# Side-chain substitutions in a minibinder against a SUKH-3 domain containing protein

The target is a SUKH-3 domain containing protein, modelled with this sequence: MDALMARFSQQTEHDLRAAGWEPGRRVDTTAWRNQLEATGEVHMHAAAEGFLGEFGGLKVKISGPGVSSAREPFEFNPWDLHGEEGRFAGWGARLGKSLFPIGELDGGRFFLGISELGEILLVETWVATFGIGDAALENLILGVKPDELA

The starting minibinder has this sequence: SEAQQKALKVMGEFRASVDGAVDFVLNPRQLRTLRQLLKELVKHTVAQGGKDYAKELELLQEIRDFMVEEEIPEEIIEAVMSAGREALAKLQ

In silico complex, binder last:
């Protein structure tokens, strides 16, 4: 594949494929929508649906030093955030974003969310961003320290 | 179901209480383990709508045992356990 046309770096594509990703991957997101929207606190916006439709269910097993932080394993499974909807709604209100839970980093040490613009975030008692879209996923996999927002 | 939706809300409040009680106290390994134990309790409780009280208390006890083994301060352990017992009682 021509590197100038590649969606992901070779490292990122390798790690995603090892986790079960391939171009064109699609999974049903209906169960996650029903589960997480049950209390009415969060809503699976188009960016969340698109992201989870392609990457939902992946468990990425990475480790070792990264670009500016350690590379930590993670999982994209909104069900892992069952019971944390209020945390995402609260931060969404404070930051002016619509946040949807998408998974866990480092065995559940950090909660992962996505905004309506496709921004991937750590959502804790503080919030940090990996950026938007494919670049954010790249940063997460390569071990780029996210930028603190609040 | 209605019971499951209530359990989801109640257990969400419980998890928020735990996060507040243990904030800045646990190291990364302890936090990972605690969050895994909480996930198991929450998933079971929501799936059963709070109707399997004996098992739910057993899972809550596993959290207590973990915190004792890790030498977490007793006042923090009791705050977590009090919140857990209160949450499960609300679902009865």
């Amino acid at each position: 594949m021509d590197a100038l046309m590649a969606r992901f770096s070779q490292q990122t594509e390798h790690d995603l494929r090892a986790a079960g990703w391939e171009p064109g991957r699609r999974v049903d997101t209906t169960a996650w929508r029903n589960q997480l929207e049950a209390t009415g606190e969060v809503h699976m916006h188009a960016a969340a649906e698109g992201f989870l439709g392609e990457f939902g269910g992946l468990k990425v097993k990475i480790s070792g030093p990264g670009v500016s932080s350690a590379r930590e394993p993670f999982e994209f499974n909104p069900w892992d955030l069952h019971g944390e909807e209020g945390r995402f709604a609260g931060w969404g209100a404070r930051l002016g974003k619509s946040l949807f839970p998408i998974g866990e980093l480092d065995g559940g040490r950090f909660f992962l969310g996505i905004s309506e613009l496709g921004e991937i975030l750590l959502v804790e008692t503080w919030v940090a961003t990996f950026g938007i879209g494919d670049a954010a996923l790249e940063n997460l996999i390569l071990g780029v320290k996210p930028d603190e927002l609040a | 179901s209605e019971a499951q939706q209530k359990a989801l809300k109640v257990m969400g409040e419980f998890r928020a209480s735990v996060d507040g009680a243990v904030d800045f106290v646990l190291n990364p390994r302890q936090l990972r383990t605690l969050r895994q134990l909480l996930k198991e309790l929450v998933k079971h409780t929501v799936a059963q709508g709070g109707k399997d009280y004996a098992k739910e208390l057993e899972l809550l006890q596993e959290i207590r045992d973990f915190m004792v083994e890790e030498e977490i301060p007793e006042e923090i352990i009791e705050a977590v356990m009090s919140a857990g017992r209160e949450a499960l009682a609300k679902l009865q």

All structures described here, and all verdicts on whether binding improves, declines or holds, are computed rather than measured.

## The arginines of helices 1 and 2

The first candidate carries R35N in helix 2 of the binder, and its predicted binding is weaker than that of the starting design, which serves as the baseline. The original arginine hydrogen-bonds to the backbone of target G108 and R109, rests against F111 and forms a salt bridge with E124, despite the nearby positive charge of target R87. With asparagine, the binder cannot be placed reliably. A short, neutral amide probably cannot span these partners.

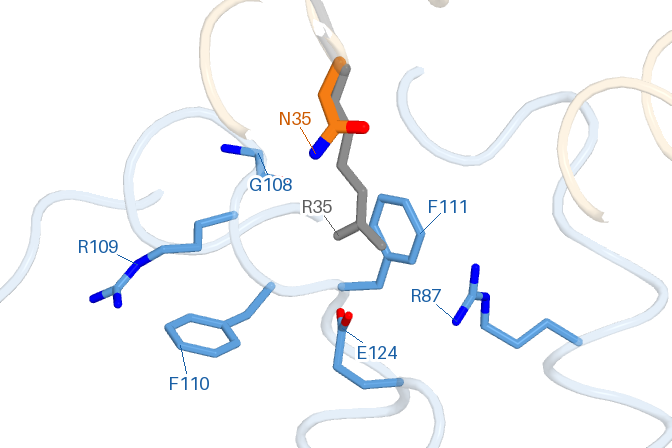
R35N overlaid on the baseline pose, with the old side chain gray, the new one orange, and target residues including G108, R109, F111 and E124 blue. Only one of the repeated predictions is pictured each time, with dashes for its possible hydrogen bonds; a bond that most other predictions lack is treated as absent in the text.

R35M, at the same site, also gives weaker predicted binding. Methionine is long and flexible enough that it might lie against target F111, but it offers neither a charge for E124 nor a donor for the backbone hydrogen bonds. The modelled complex is uncertain, so it is only an inference that length without polarity falls short.

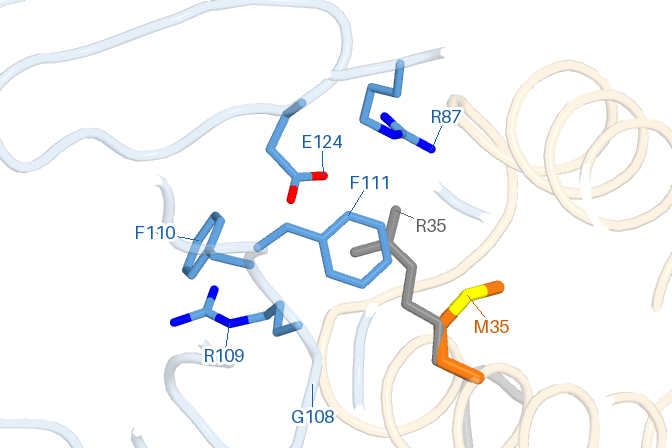
R35M superimposed on the baseline pose beside target G108, R109, F111 and E124.

With R35S, predicted binding is again weaker than the baseline's, and no dependable arrangement of the two chains emerges. Serine can donate a hydrogen bond, but its hydroxyl stays close to the binder helix, presumably too far from the target backbone that arginine reaches.

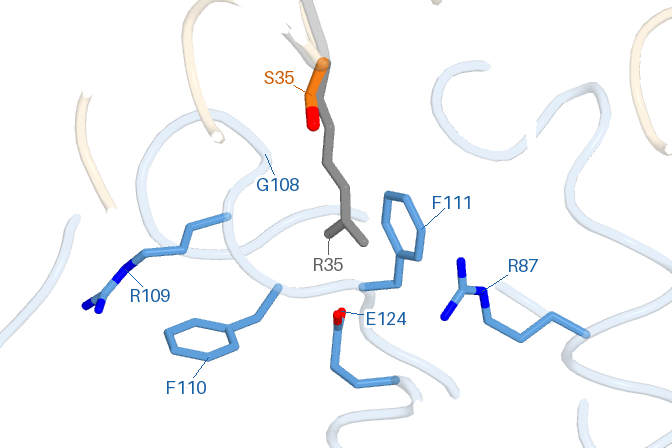
R35S placed on the baseline pose, with target R87, G108, R109, F111 and E124.

The next candidate introduces R15H in helix 1, and predicted binding weakens. Binder R15 donates a hydrogen bond to the backbone of target H82 and lies along E84, with which it forms a salt bridge. The histidine variant has no trustworthy pose. Being shorter and mostly uncharged at neutral pH, histidine is likely a poor match for this acidic loop.

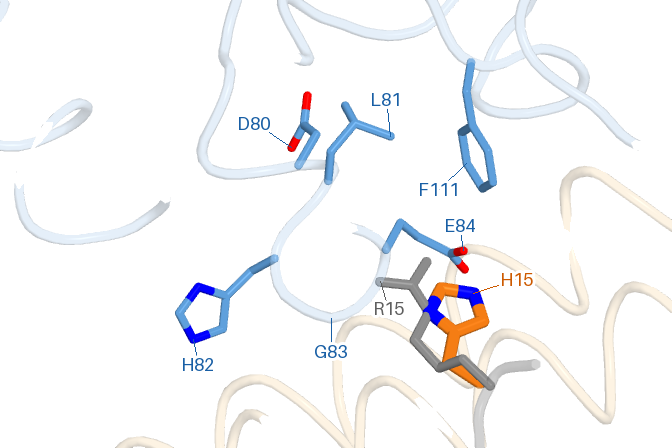
R15H overlaid on the baseline pose near target D80, H82, G83 and E84.

## The W79 and H82 patch, and a loop outside the interface

V42I, in helix 2, makes predicted binding far stronger, and this candidate becomes the baseline. Valine and isoleucine both only graze target H82, so the contacts at the site itself do not explain the gain. The differences appear elsewhere. Binder L8 leaves target T39, settles against W79 and gains a backbone hydrogen bond to H82, while binder R15 comes against target G83 and binder V46 loses contact with target H82. The slightly larger side chain may change how the helices sit on the target.

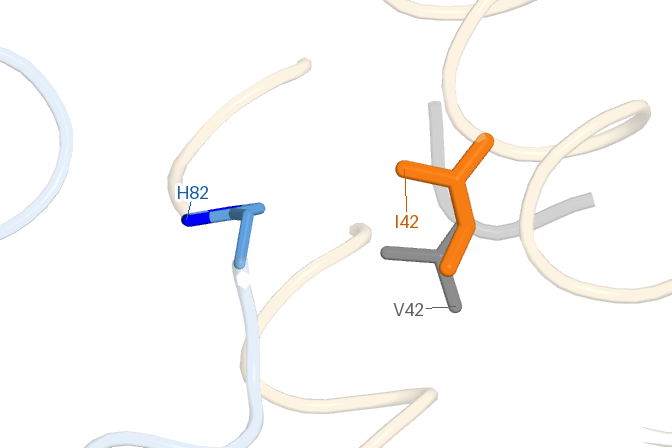
V42I beside target H82.

Adding E71G, in a binder loop, leaves predicted binding essentially unchanged. Neither glutamate nor glycine makes lasting contact with the target, which probably explains why the lost charge and added flexibility matter so little. The substitution is not carried forward.

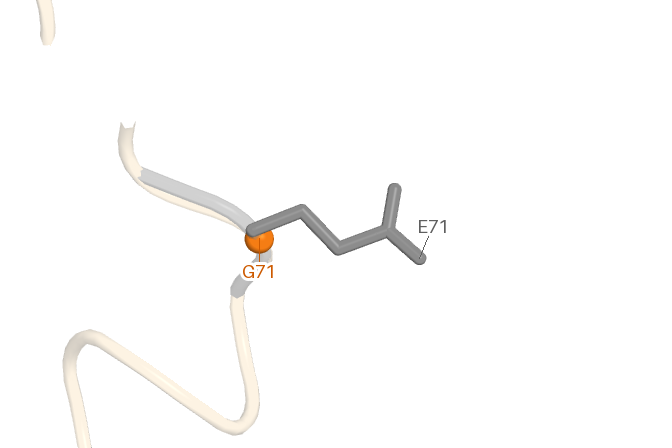
E71G, with no target residue near enough to be shown.

For L8K, in helix 1, predicted binding is far weaker. The baseline leucine lies against the rings of target W79 and H82, and its backbone hydrogen-bonds to H82. The lysine variant cannot be positioned with confidence. A plausible reason is that a charged amine is costly to shield from water in a spot that suits a nonpolar side chain.

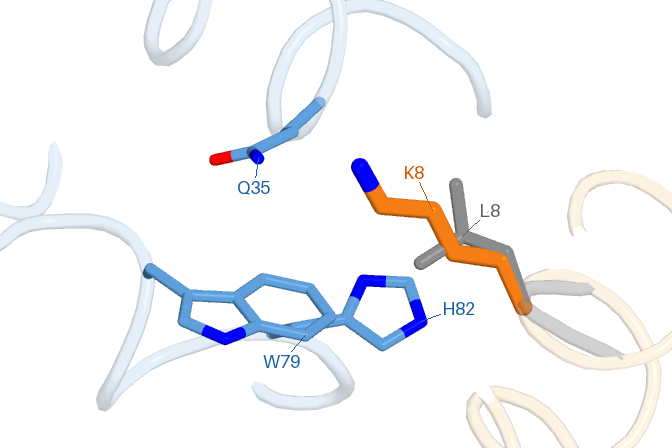
L8K superimposed on the baseline pose, with target Q35, W79 and H82.

## The target loops around R109 and T125

The candidate with L31V, in helix 2, has much weaker predicted binding. Binder L31 has no persistent contact with the target, whereas valine touches target R109, so an added contact accompanies a poorer result and cannot readily account for it. Leucine may support the binder's own fold, since valine is shorter and its branching next to the backbone is less favorable in a helix.

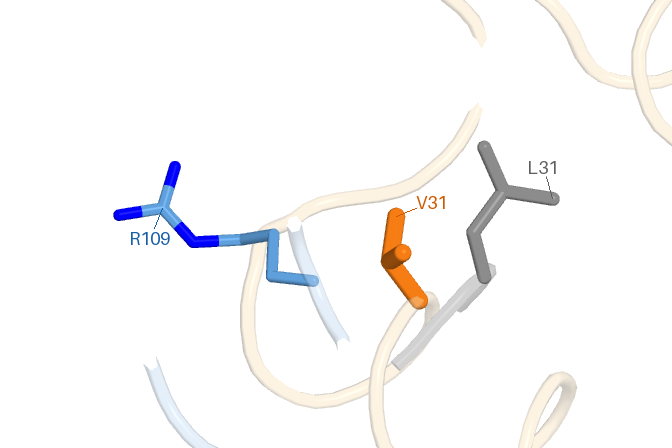
L31V next to target R109.

F24T alters the loop between binder helices 1 and 2, and predicted binding becomes far weaker. The phenylalanine rests on target T125, while the threonine variant yields no reliable complex. The large ring may both cover this part of the target and brace the binder's turn, roles that a small polar residue would struggle to fill.

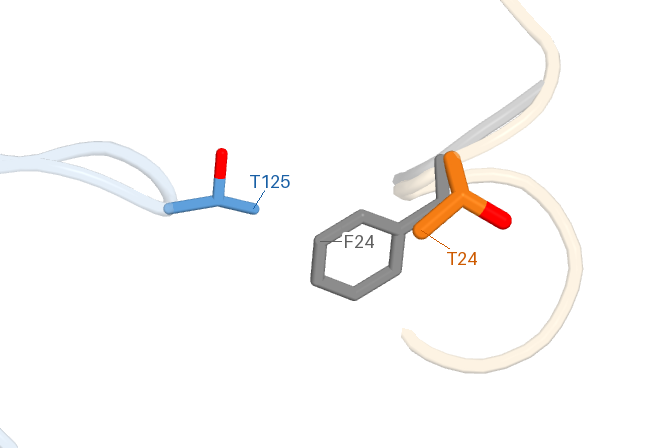
F24T placed on the baseline pose beside target T125.

With R32Y in helix 2, predicted binding is far weaker than the baseline's. The arginine hydrogen-bonds to the backbone of target D106 and lies across G108 and R109. Tyrosine keeps that packing and extends it to G107, but the hydrogen bond disappears, as does the contact between binder P28 and target R109. Aromatic surface apparently cannot replace a flexible, positively charged donor here.

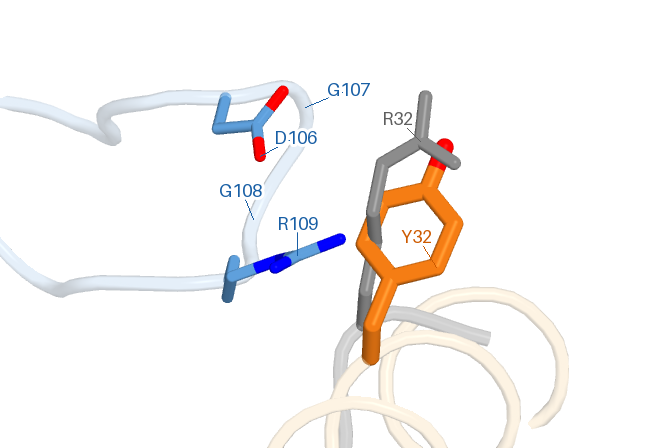
R32Y against target D106, G107, G108 and R109.

## The surface between E84 and E124

R35K preserves the positive charge at its helix 2 site, and predicted binding is far weaker. Lysine retains the salt bridge with target E124, the contact with F111 and the hydrogen bond to the R109 backbone, and it also leans on R109. The bond to the G108 backbone is lost, however, and the binder shifts. Binder L8 gives up its contact with target W79 and its hydrogen bond to H82, and binder R15 releases the backbone of target D80. New contacts from binder R15 to target F111 and from binder L31 to target R109 do not compensate. The likely lesson is that arginine's broad, flat guanidinium group fixes a geometry that a single amine cannot.

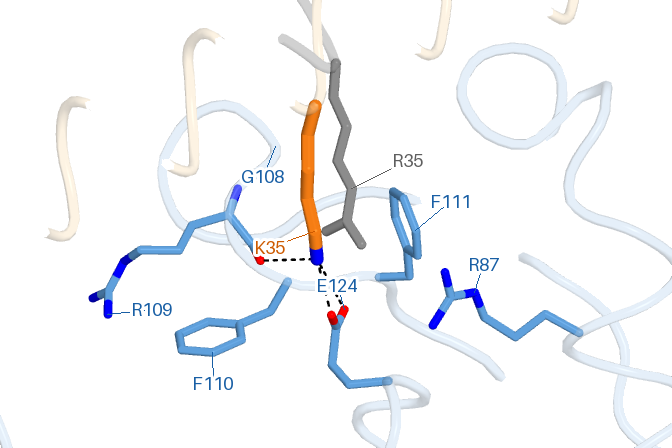
R35K among target R87, G108, R109, F111 and E124.

D19L, in helix 1, gives much weaker predicted binding. The aspartate has mixed surroundings, forming a salt bridge with target R87 while sitting near the like charge of E84. Leucine removes both the attraction and the repulsion, and lies against target E84 and F111. Meanwhile, binder R15 loses its packing against target G83 and E84, and binder K39 its packing against target E104. Leucine may therefore be intruding on the surface that binder R15 uses.

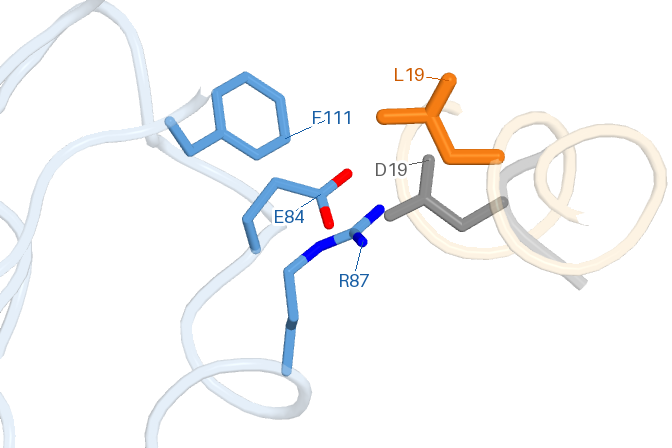
D19L with target E84, R87 and F111.

Predicted binding is far weaker for the candidate bearing R35I. Its placement on the target is too uncertain to interpret. Isoleucine is branched and nonpolar, so its side chain could supply neither the arginine's hydrogen bonds to target G108 and R109 nor its salt bridge with E124, which probably underlies the loss.

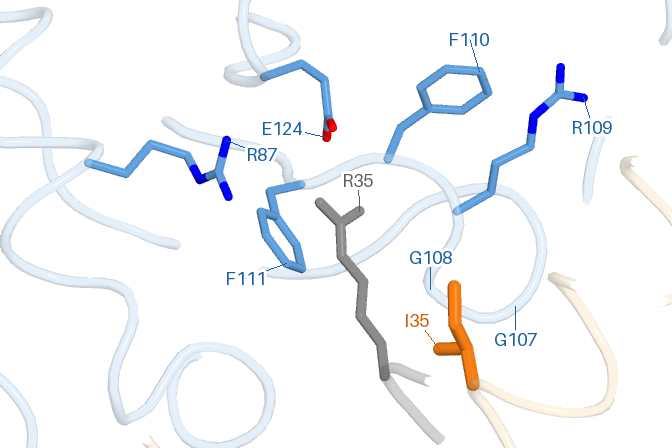
R35I near target G107, G108, R109, F111 and E124.

R15Y likewise leaves predicted binding far weaker. In the current baseline, binder R15 hydrogen-bonds to the backbone of target D80 and H82, lies against G83 and E84, and pairs with the charge of E84. The tyrosine variant has no well-defined binding mode. Together with the histidine result, this suggests that a rigid ring cannot stand in for a flexible cation along this loop.

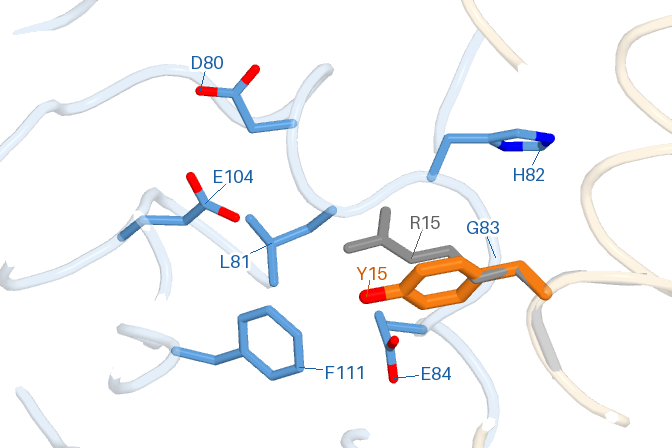
R15Y overlaid on the baseline pose near target D80, H82, G83 and E84.

D19R reverses the charge at its helix 1 site, and predicted binding is stronger, making V42I/D19R the baseline. Where aspartate pairs with target R87, arginine pairs with E84 and lies along G86 and R87, despite the latter's like charge. Binder G12 gains a backbone hydrogen bond to target H82, and binder I42 now meets target W79. In exchange, binder K43 loses its salt bridge with target D80, and binder V46 its contact with target W79. Removing the repulsion from target E84 may help, but leucine removes it too, so the benefit probably depends on also leaving binder R15 undisturbed.

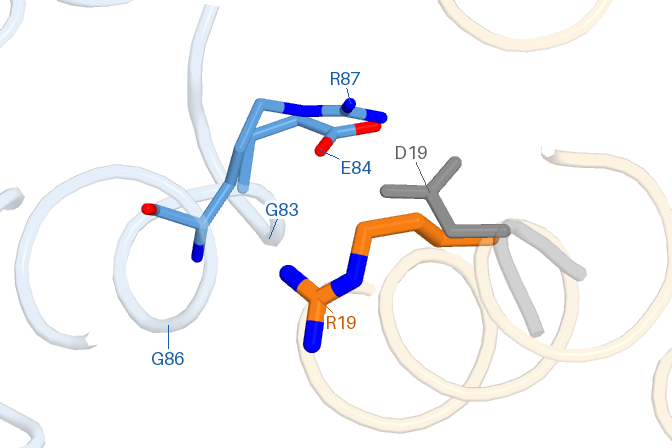
D19R beside target G83, E84, G86 and R87.

## The target-facing sides of both helices

With L8F added in helix 1, predicted binding stays about the same. Phenylalanine keeps the leucine's packing and backbone hydrogen bond with target H82 and also reaches target Q35 and W79, while binder G12 loses its hydrogen bond to H82. These changes may offset each other. Set beside L8K, the result suggests that the site accepts nonpolar bulk more readily than a positive charge. The baseline keeps leucine.

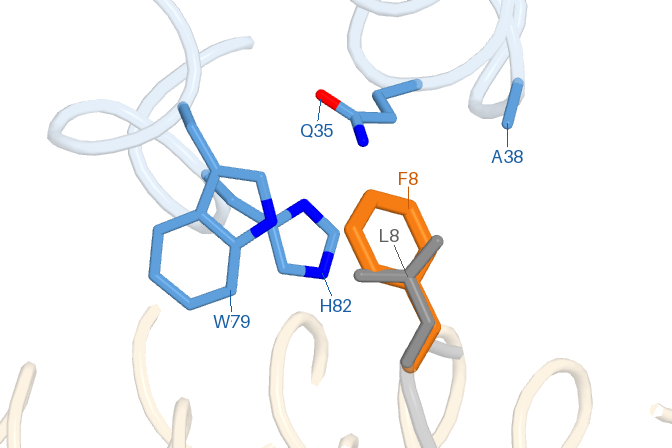
L8F with target Q35, A38, W79 and H82.

R19V produces no appreciable change in predicted binding. Valine only brushes target G83, E84 and R87, giving up the arginine's salt bridge and close packing, which implies that neither is essential. Across aspartate, leucine, arginine and valine, a consistent interpretation is that binder position 19 does best when it neither repels target E84 nor crowds binder R15. Arginine remains in the baseline.

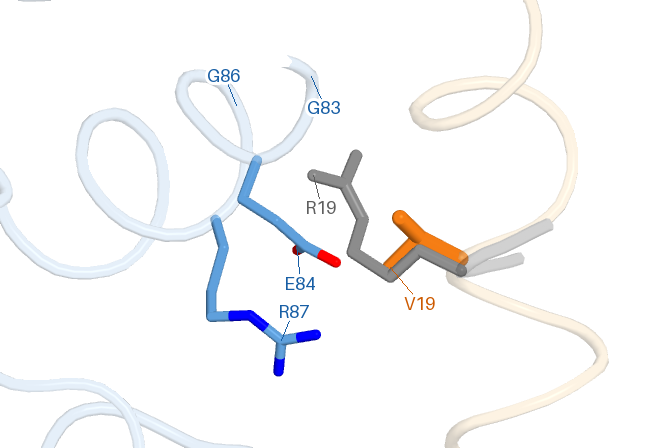
R19V near target G83, E84, G86 and R87.

For R35P, in helix 2, predicted binding is far weaker. Proline touches only target G108, forfeiting the arginine's hydrogen bonds, salt bridge and contact with F111. Binder R19 takes up target F111 and E124 instead, and binder D23 comes near the like charge of E124. Binder L8 and G12 lose their backbone hydrogen bonds to target H82, and binder R15 loses contact with target G83. The missing guanidinium is the probable cause, perhaps compounded by proline's tendency to distort a helix.

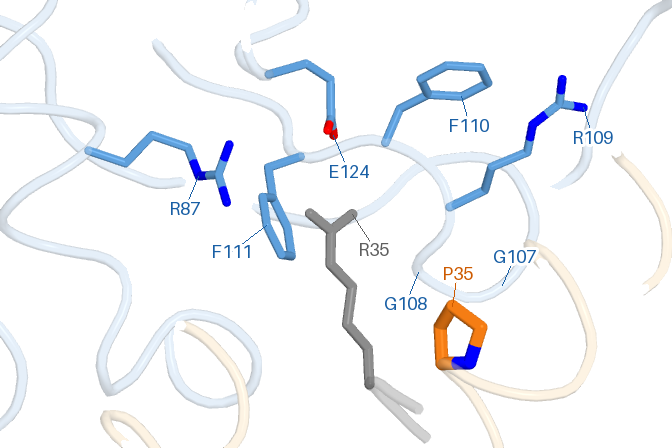
R35P among target G107, G108, R109, F111 and E124.

## The interface as a whole

The best design overall is V42I/D19R, with far stronger predicted binding than the starting design and a confidently modelled interface. Its sequence is: SEAQQKALKVMGEFRASVRGAVDFVLNPRQLRTLRQLLKELIKHTVAQGGKDYAKELELLQEIRDFMVEEEIPEEIIEAVMSAGREALAKLQ

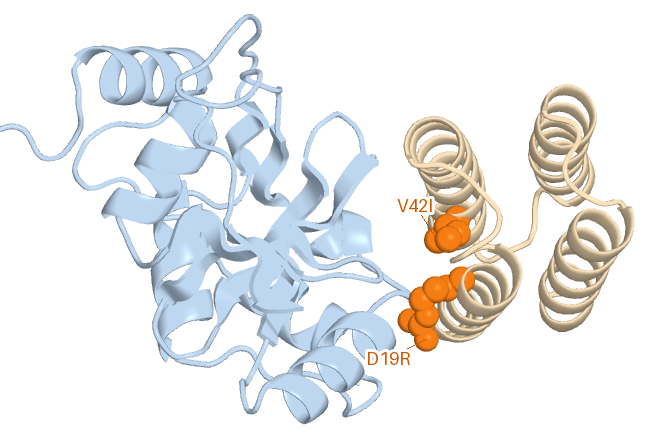
The whole final complex, with the target pale blue, the binder pale orange and the side chains changed by V42I/D19R as orange spheres.

The predictions favor a binder that reaches the target's loop backbones and acidic side chains with arginines. Binder R35 engages target G108, R109, F111 and E124, and no tested replacement matches it, even lysine. Binder R15 serves target D80 through E84, and binder R32 serves target D106 through R109, with the tested aromatic replacements disfavored at both. Salt bridges from binder K39 to target D80 and E104, and from binder D23 to target R87, also appear in the model, although no candidate tests them.

Around these polar anchors, the predictions favor nonpolar binder residues: leucine or phenylalanine at 8 and isoleucine at 42 near target W79 and H82, phenylalanine at 24 against target T125, and leucine at 31 despite its lack of steady target contact. At binder position 19, arginine or valine is preferred to aspartate. The changes to avoid, on this computed evidence, are replacing the anchoring arginines, placing lysine at 8 or leucine at 19, and shrinking the side chains at 24 or 31.